# Side-chain replacements in a minibinder against a STAS/SEC14 domain protein

The target was a STAS/SEC14 domain-containing protein from Pseudomonadota.

Target sequence: MIERKIYQDGLLVVTRCSGDLTGDELIRSAHWMIDNYGDVIKPGFCQIFDALDANSEAVTEDDIHRVAHINLNHGHDRLGFSMAILAVKPYPVALAKLHKLLSVAADINVEIFSDIELAYEWLVLNNQCPELQLPDKEAVGY

Starting binder sequence: MSREELVRRIEEKLPYVRRRRVARRIFEALRGGLSIPVLEYFLYAMTLHARRAAAAARREGRQ

Computed backbone of the complex, before any changes:
Amino acid sequence: MIERKIYQDGLLVVTRCSGDLTGDELIRSAHWMIDNYGDVIKPGFCQIFDALDANSEAVTEDDIHRVAHINLNHGHDRLGFSMAILAVKPYPVALAKLHKLLSVAADINVEIFSDIELAYEWLVLNNQCPELQLPDKEAVGY
Amino acid sequence: MSREELVRRIEEKLPYVRRRRVARRIFEALRGGLSIPVLEYFLYAMTLHARRAAAAARREGRQ
Repeated sequence: MIERKIYQDGLLVVTRCSGDLTGDELIRSAHWMIDNYGDVIKPGFCQIFDALDANSEAVTEDDIHRVAHINLNHGHDRLGFSMAILAVKPYPVALAKLHKLLSVAADINVEIFSDIELAYEWLVLNNQCPELQLPDKEAVGY
Repeated sequence: MSREELVRRIEEKLPYVRRRRVARRIFEALRGGLSIPVLEYFLYAMTLHARRAAAAARREGRQ
């Protein structure tokens, strides 16, 4: 299951994965982000992608490839965005690293963390939107 | 195209990616485990990125 919540008027997206995560859910989530870019989601937004509590065993390398291709084809501006992925188990980390590699050409800054505090620090230093004021992590459910 | 030729062509493109140090580091860490289709995609994506960057630079330089 993938749930997302939008904060800061579309400049911060918190995406949480739970239960048995599937490649189809990831692909649908990528399409949702593209379809709502410029409206619900603002250019230069940051994303926290929390995979800590999900079982990623059904997600494949091909699924990550397809997500990266969606992002490549639908990136319209040079703004790119920053994506902090929370993952600790070896396989989710491997999938996240693959996504990081494949996102280089789409101007998506991806980094992997085991800790929300480090992710927040990284987003403060690496976001591409000067208007972004990150809320306290407790206000977004951490 | 062979795996070795794909890797060689990818390595030729790495210096021209916006975040080239990151790209080189993560590619070196992962390359031995990447499938041929993924390598083909990555080469395609970096080639497209370079073309888009060059087009954008020309547009900005014409003002």

All structures and binding effects below came from computation rather than experiment.

## 1. Pro37→Trp and Tyr41→Phe

Both replacements were in the binder's helix 3. Pro37 had no steady target contact, while Tyr41 lay against target His65, Ala68, His69, Leu72 and Leu102 and hydrogen-bonded to the backbone of Ala68 and His69.

The pair was computed to be strongly unfavorable, and the starting design remained the baseline. No reliable binding pose emerged, so contacts could not show whether the added bulk, the missing proline or the lost hydroxyl was responsible.

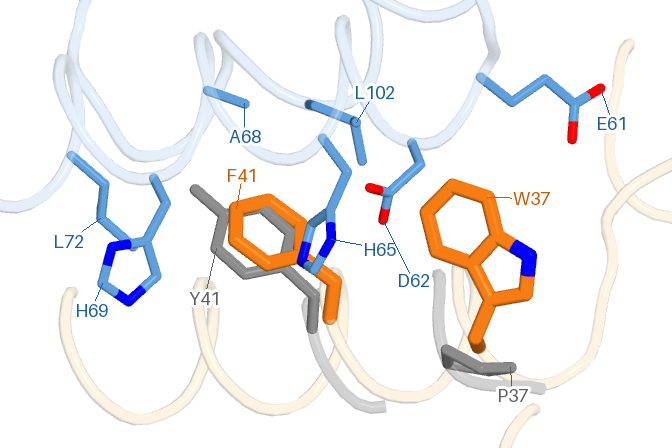
Tyr41→Phe and Pro37→Trp near target His65, Ala68, His69 and Leu72, with old side chains gray, new ones orange and target residues blue. Dashes in these pictures mark polar contacts in a single prediction; some don't hold up in repeat predictions, and the text doesn't count them.

## 2. Leu34→Trp and Leu48→Ile

Binder Leu34, in a loop, only grazed target Leu98 and Leu101. Leu48, in helix 3, rested on target Leu72.

This variant was expected to enhance affinity greatly and became the baseline. Trp34 settled against Leu101, plausibly because its broad ring covered more hydrophobic surface, and Ile48 still met Leu72. The binder shifted, giving up contacts with target Val104 while its Arg19 and Arg21 formed salt bridges with target Asp107. Neither replacement could be credited alone.

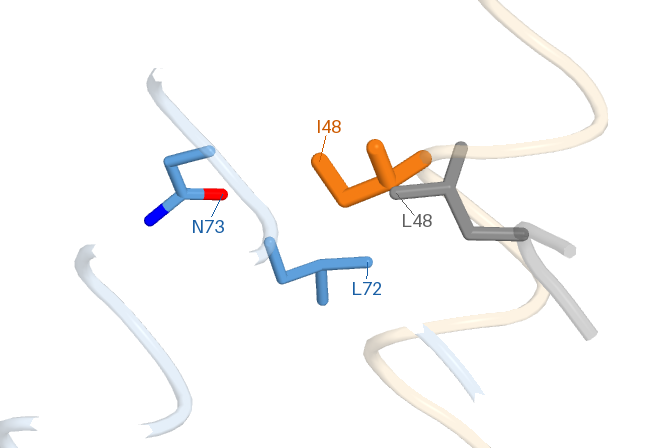
Leu48→Ile beside target Leu72 and Asn73.

## 3. Pro37→Ser and Tyr41→Phe

In the new baseline, binder Pro37 brushed target His65. Tyr41 contacted target Ala68, His69, Leu72 and Leu102, with a hydrogen bond to the Ala68 backbone.

A large reduction in affinity was expected, so both replacements were dropped. Ser37 hardly reached His65, and Phe41 lost the hydrogen bond but kept the packing and added target Ala105. The pose moved, and binder Arg25 lost its hydrogen bond to target Asn109. Proline's rigidity may have helped position helix 3, although its effect was not isolated.

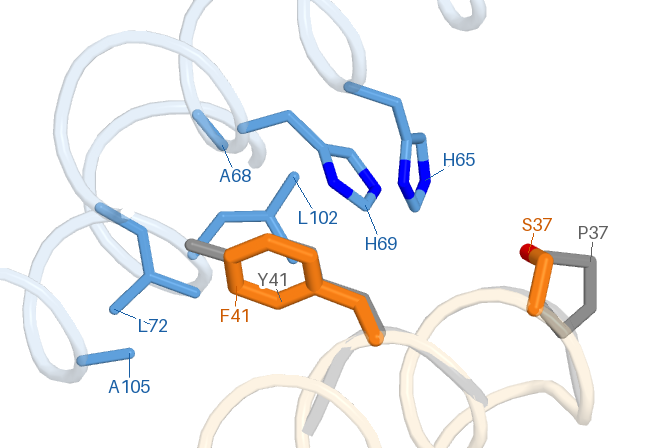
Tyr41→Phe and Pro37→Ser with target His65, Ala68, His69, Leu72, Leu102 and Ala105.

## 4. Tyr41→Ala and Arg52→Ile

Binder Tyr41 bridged two helical stretches of the target, around Leu72 and Leu102. Arg52, farther along helix 3, hydrogen-bonded to the target's Leu72 backbone and leaned on His76.

The combination was computed to be highly unfavorable and was discarded. Ala41 made only glancing contact with target His65 and Leu102, and Ile52 kept His76 without the hydrogen bond. A methyl group probably left the ring's space unfilled, and a new hydrogen bond from binder Tyr44 to target His69 did not compensate.

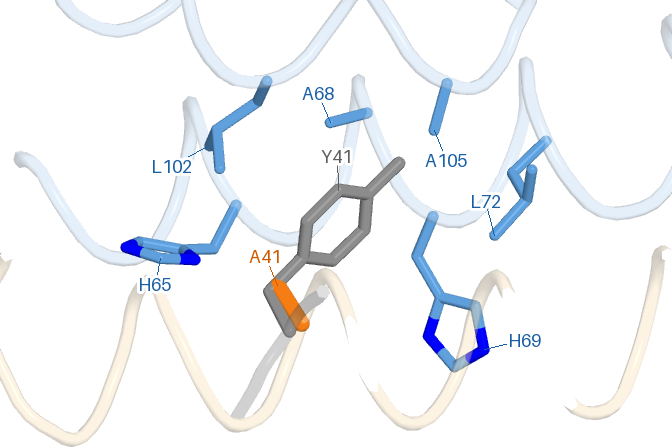
Tyr41→Ala among target His65, Ala68, His69, Leu72, Leu102 and Ala105.

## 5. Arg19→His and Arg52→Asn

Arg19, in a binder loop, formed a salt bridge with target Asp107 and a hydrogen bond to the target's Arg78 backbone. Arg52 engaged the Leu72 backbone and His76.

Affinity was expected to stay about the same, and the baseline was retained. His19 made no lasting contact, Asn52 kept only His76, and binder Tyr41 gained target Ala105. The two arginines' polar bonds apparently added little, perhaps because water competes well for exposed groups.

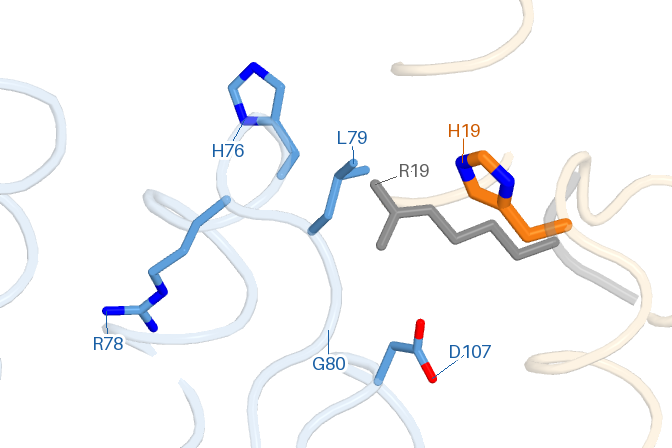
Arg19→His near target His76, Arg78 and Asp107.

## 6. Tyr41→Leu and Ala45→Leu

Binder Tyr41 and Ala45, one helical turn apart, both touched target Leu72, with the tyrosine also reaching Ala68, His69 and Leu102.

These replacements were computed to be very unfavorable and were not kept. The binder moved, placing Leu41 on target Tyr7 and Leu12, and Leu45 on target Val14 and Ile116. Leucine may have been a poor substitute for a flat ring at 41, too large for the space at 45, or both.

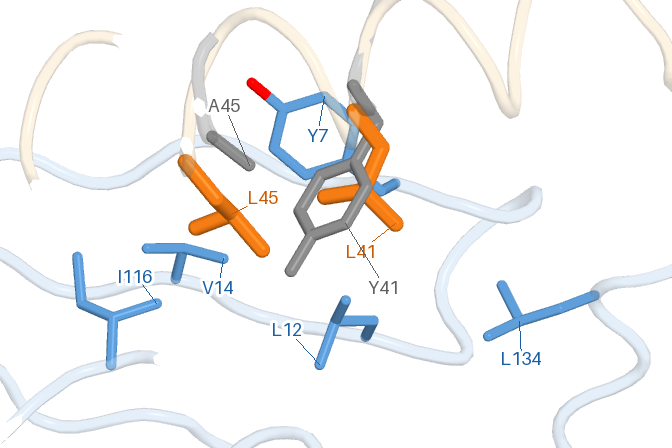
Tyr41→Leu and Ala45→Leu near target Tyr7, Leu12, Val14 and Ile116, with the old binder laid onto the new pose.

## 7. Arg25→Met and Phe42→Leu

Arg25, in the binder's helix 2, lay on target Val104 and hydrogen-bonded to Asn109. Phe42, in helix 3, covered target Leu101 and Ala105.

The variant was expected to reduce affinity sharply, leaving the baseline in place. Met25 met target Lys100 and Val104 without a hydrogen bond, and Leu42 reached only Leu101. The pose shifted, and binder Arg21 lost its salt bridge to Asp107. New hydrophobic contacts elsewhere seemingly could not replace the polar links and the ring's reach.

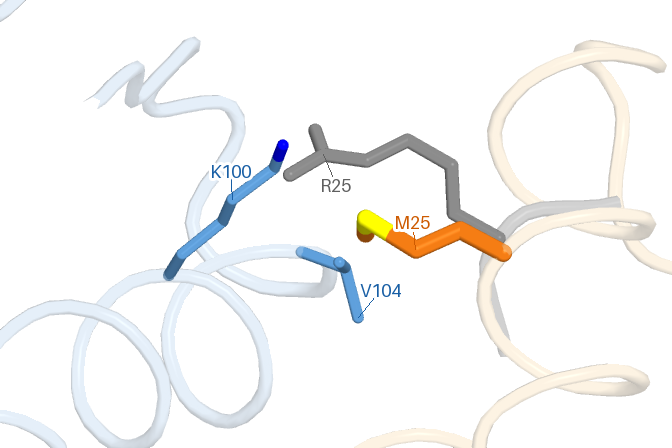
Arg25→Met beside target Lys100 and Val104, with the old binder laid onto the new pose.

## 8. Trp34→Val and His49→Trp

Binder Trp34 sat against target Leu101, and His49, in helix 3, hydrogen-bonded to the backbone of target Ala105.

This pair was computed to be unfavorable and was set aside. Val34 still touched Leu101. Trp49 pressed on Ala105 without the hydrogen bond, while binder Val22, Ile26 and Phe42 all lost contact with that alanine. The bulky ring may have held them away, though the smaller residue at 34 could also have contributed.

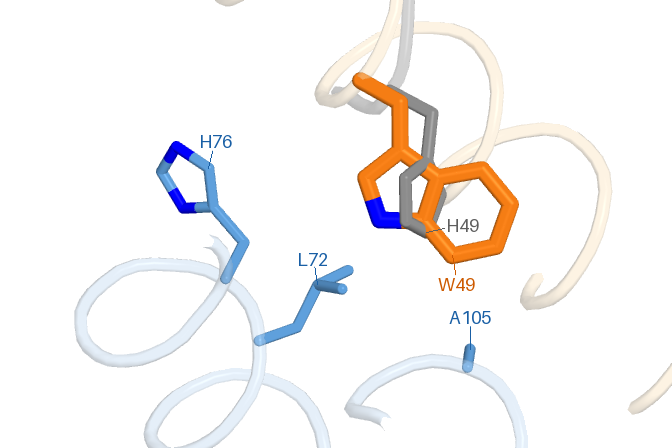
His49→Trp near target Leu72, His76 and Ala105.

## 9. Arg25→Phe and Phe42→Tyr

Binder Arg25 contacted target Val104 and Asn109, and Phe42 lay over target Leu101 and Ala105.

Together the replacements were expected to reduce affinity substantially, and neither was carried forward. Phe25 touched Leu101 and Val104 but could not bond to Asn109. Tyr42 hydrogen-bonded to the backbone of Leu101 and Ala105 and packed against Leu102 and Ala105, while binder Val22 and Ile26 came off Ala105. The new bonds apparently did not repay the looser fit of helix 2.

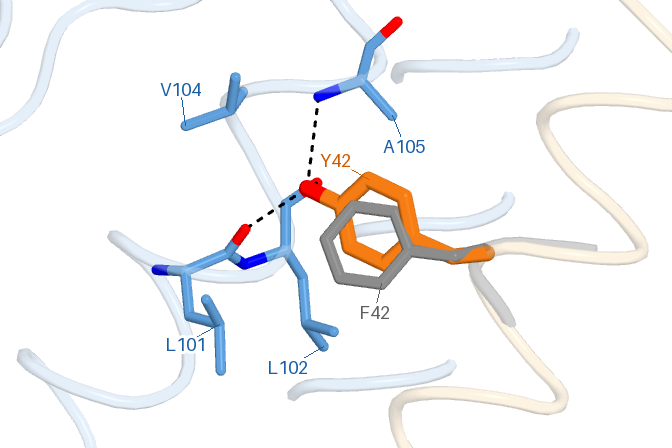
Phe42→Tyr with target Leu101, Leu102, Val104 and Ala105.

## 10. Val22→Ile and Tyr41→Phe

Val22, in the binder's helix 2, touched target Ala105 and Asp107. Tyr41 still packed among target Ala68, His69, Leu72 and Leu102, bonded to the Ala68 backbone.

The variant was computed to be favorable and became the baseline. Ile22 kept the same partners with one more carbon, and Phe41 lost the hydrogen bond but added Ala105. Binder Arg21 drew against Asp107 as Arg19 lost its salt bridge. Closer packing was a plausible cause. The hydroxyl was dispensable here, which cast suspicion on the Pro37 replacements in variants 1 and 3.

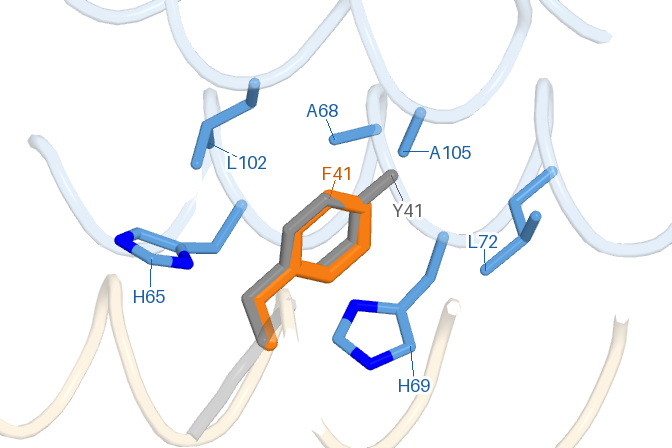
Tyr41→Phe among target His65, Ala68, His69, Leu72, Leu102 and Ala105.

## 11. Arg19→Asn and Arg21→Tyr

Binder Arg19 now only skimmed target His76 and Asp107. Arg21, in helix 2, lay against Asp107, formed a salt bridge with it and hydrogen-bonded to target Asn109.

A steep reduction in affinity was expected, and the baseline stood. Asn19 had no steady partner. Tyr21 kept both of its neighbors but, being neutral, lost the salt bridge, and binder Ile22 and Ile26 left target Ala105. Since Arg19 had been replaceable in variant 5, the charge at 21 was the likelier loss.

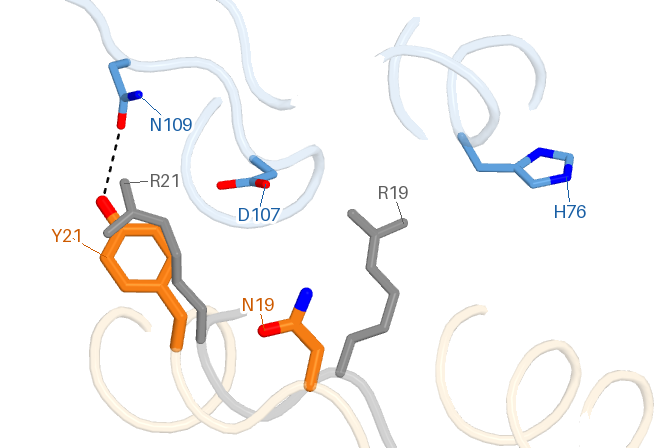
Arg21→Tyr and Arg19→Asn near target His76, Asp107 and Asn109.

## 12. Phe41→Ser and His49→Glu

Binder Phe41 nestled among target Ala68, His69, Leu72, Leu102 and Ala105. His49 touched Leu72 and hydrogen-bonded to the Ala105 backbone.

The pair was computed to be severely unfavorable and was dropped. The complex could not be modelled with confidence. Serine presumably left a largely hydrophobic site empty, and charged glutamate could not donate a hydrogen bond to a backbone carbonyl as histidine can.

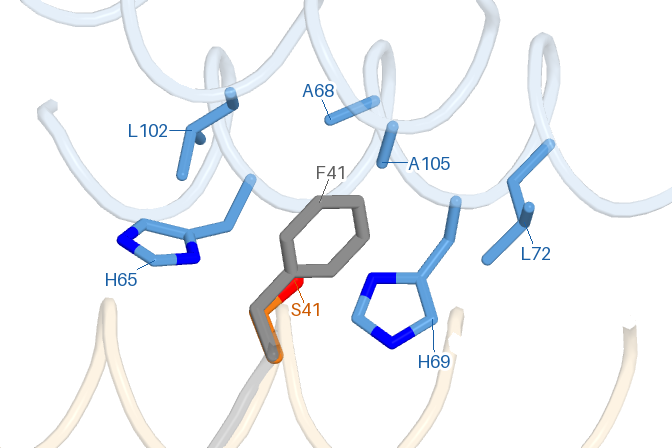
Phe41→Ser near target Ala68, His69, Leu72 and Leu102, with the variant laid onto the earlier design's pose.

## 13. Val38→Ala and Phe41→Leu

Val38, in the binder's helix 3, rested on target Leu101 and Leu102. One turn along, Phe41 shared Leu102 and extended to Leu72.

This variant was expected to reduce affinity markedly and was not adopted. Again no dependable pose was found. Both side chains stayed hydrophobic but shrank, suggesting that the site also required enough volume and the proper shape.

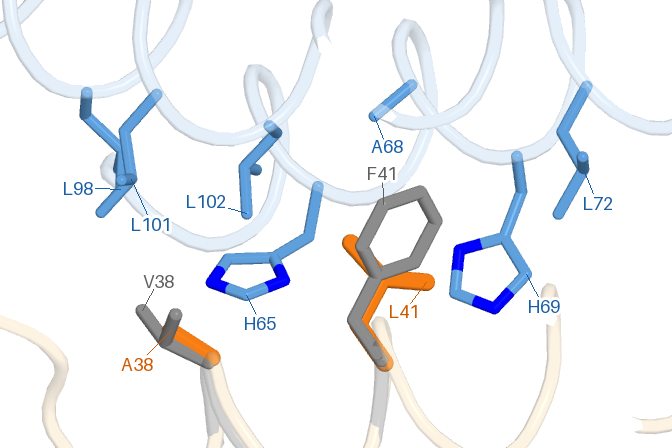
Phe41→Leu and Val38→Ala near target Leu72, Leu101 and Leu102, with the variant laid onto the earlier design's pose.

## 14. Ile22→Tyr and Arg25→Leu

Binder Ile22 contacted target Ala105 and Asp107. Arg25 lay on target Val104, formed a salt bridge with Asp107 and hydrogen-bonded to the Ile108 backbone.

The replacements were computed to be strongly unfavorable, so the baseline held. Tyr22 moved onto Val104 and Ala105, and Leu25 onto Leu101 and Val104. Binder Arg21 also lost Asp107 and Asn109, although Arg19 picked up the salt bridge. Helix 2 had probably lost its polar anchoring, through the missing charge, the bulkier ring or both.

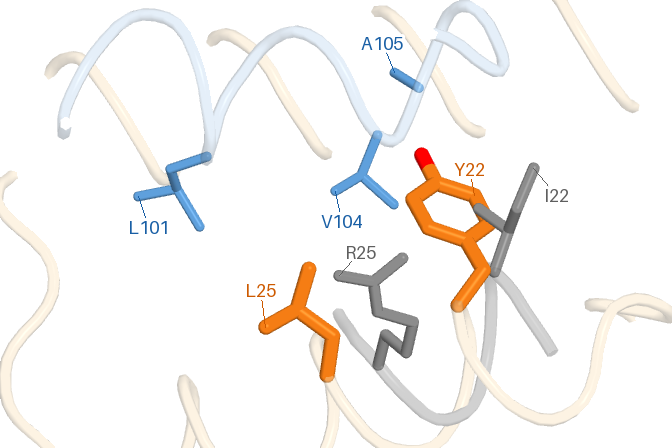
Arg25→Leu and Ile22→Tyr beside target Leu101, Val104 and Ala105, with the old binder laid onto the new pose.

## 15. Arg19→Pro and Ile22→Arg

Binder Arg19 had only marginal contact with target His76 and Asp107, whereas Ile22 fitted against Ala105 and Asp107.

Affinity was expected to fall greatly, and the variant was discarded. Pro19 made no steady contact, and Arg22 merely brushed target Val104, Ala105 and Asp107, forming no salt bridge. Binder Arg21 and Arg25 lost their hydrogen bonds to target Asn109 and Ile108. Position 22 seemed to need compact packing more than charge, though proline may also have distorted the loop.

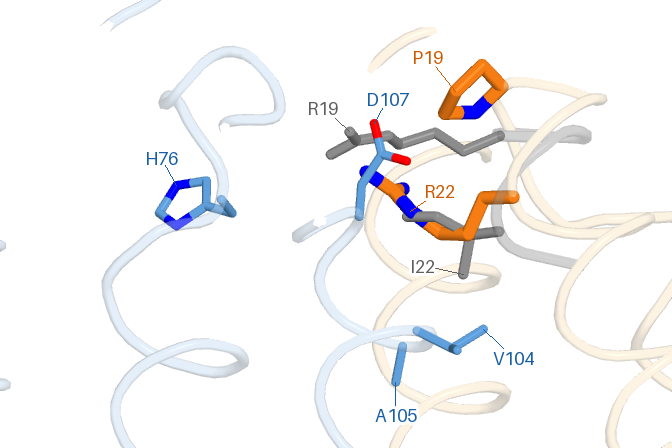
Ile22→Arg and Arg19→Pro near target His76, Val104, Ala105 and Asp107.

## 16. His49→Val and Arg52→Gln

Binder His49 touched target Leu72 and bonded to the Ala105 backbone. Arg52 bonded to the backbone of target Leu72 and Asn73 and leaned on His76.

The pair was computed to be highly unfavorable and was not kept. The binder adopted a different pose, with Val49 against target Glu117 and Gln52 bonded to the target's Ser114 backbone. Because asparagine had been tolerated at 52, losing His49 was the more likely cause.

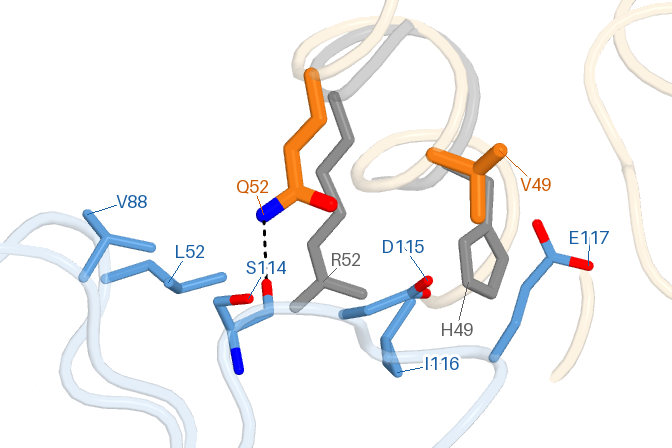
Arg52→Gln and His49→Val near target Ser114, Ile116 and Glu117, with the old binder laid onto the new pose.

## The resulting design and the target's preferences

Variant 10 was the best overall, carrying Val22→Ile, Leu34→Trp, Tyr41→Phe and Leu48→Ile. It was expected to enhance affinity greatly over the start, and its interface was predicted with confidence.

Final binder sequence: MSREELVRRIEEKLPYVRRRRIARRIFEALRGGWSIPVLEFFLYAMTIHARRAAAAARREGRQ

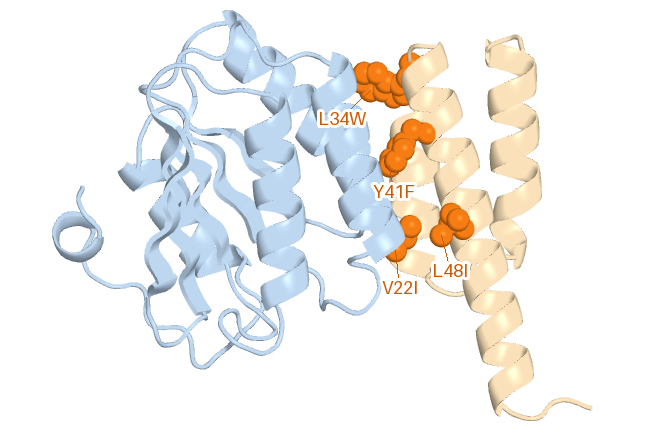
The whole final complex, with the target pale blue, the binder pale orange and side chains that differ from the start as orange spheres.

Replacements always came in pairs, so preferences at single positions remained inferences. The predictions favored hydrophobic coverage of target Leu72, Leu101, Leu102 and Ala105, centered on a phenylalanine or tyrosine ring at binder position 41. Around it they favored Trp34, Val38, Phe42, a small residue at 45 and a compact branched residue at 22.

At the edges, they favored binder Arg21 and Arg25 to pair with target Asp107 and bond to Asn109 and the Ile108 backbone, and binder His49 to bond to the Ala105 backbone. Binder positions 19 and 52 appeared more forgiving.

The predictions argued against a nonaromatic residue at binder position 41, neutral residues at 21 or 25, long or bulky ones at 22, and replacing His49 or Pro37, even though the proline scarcely met the target.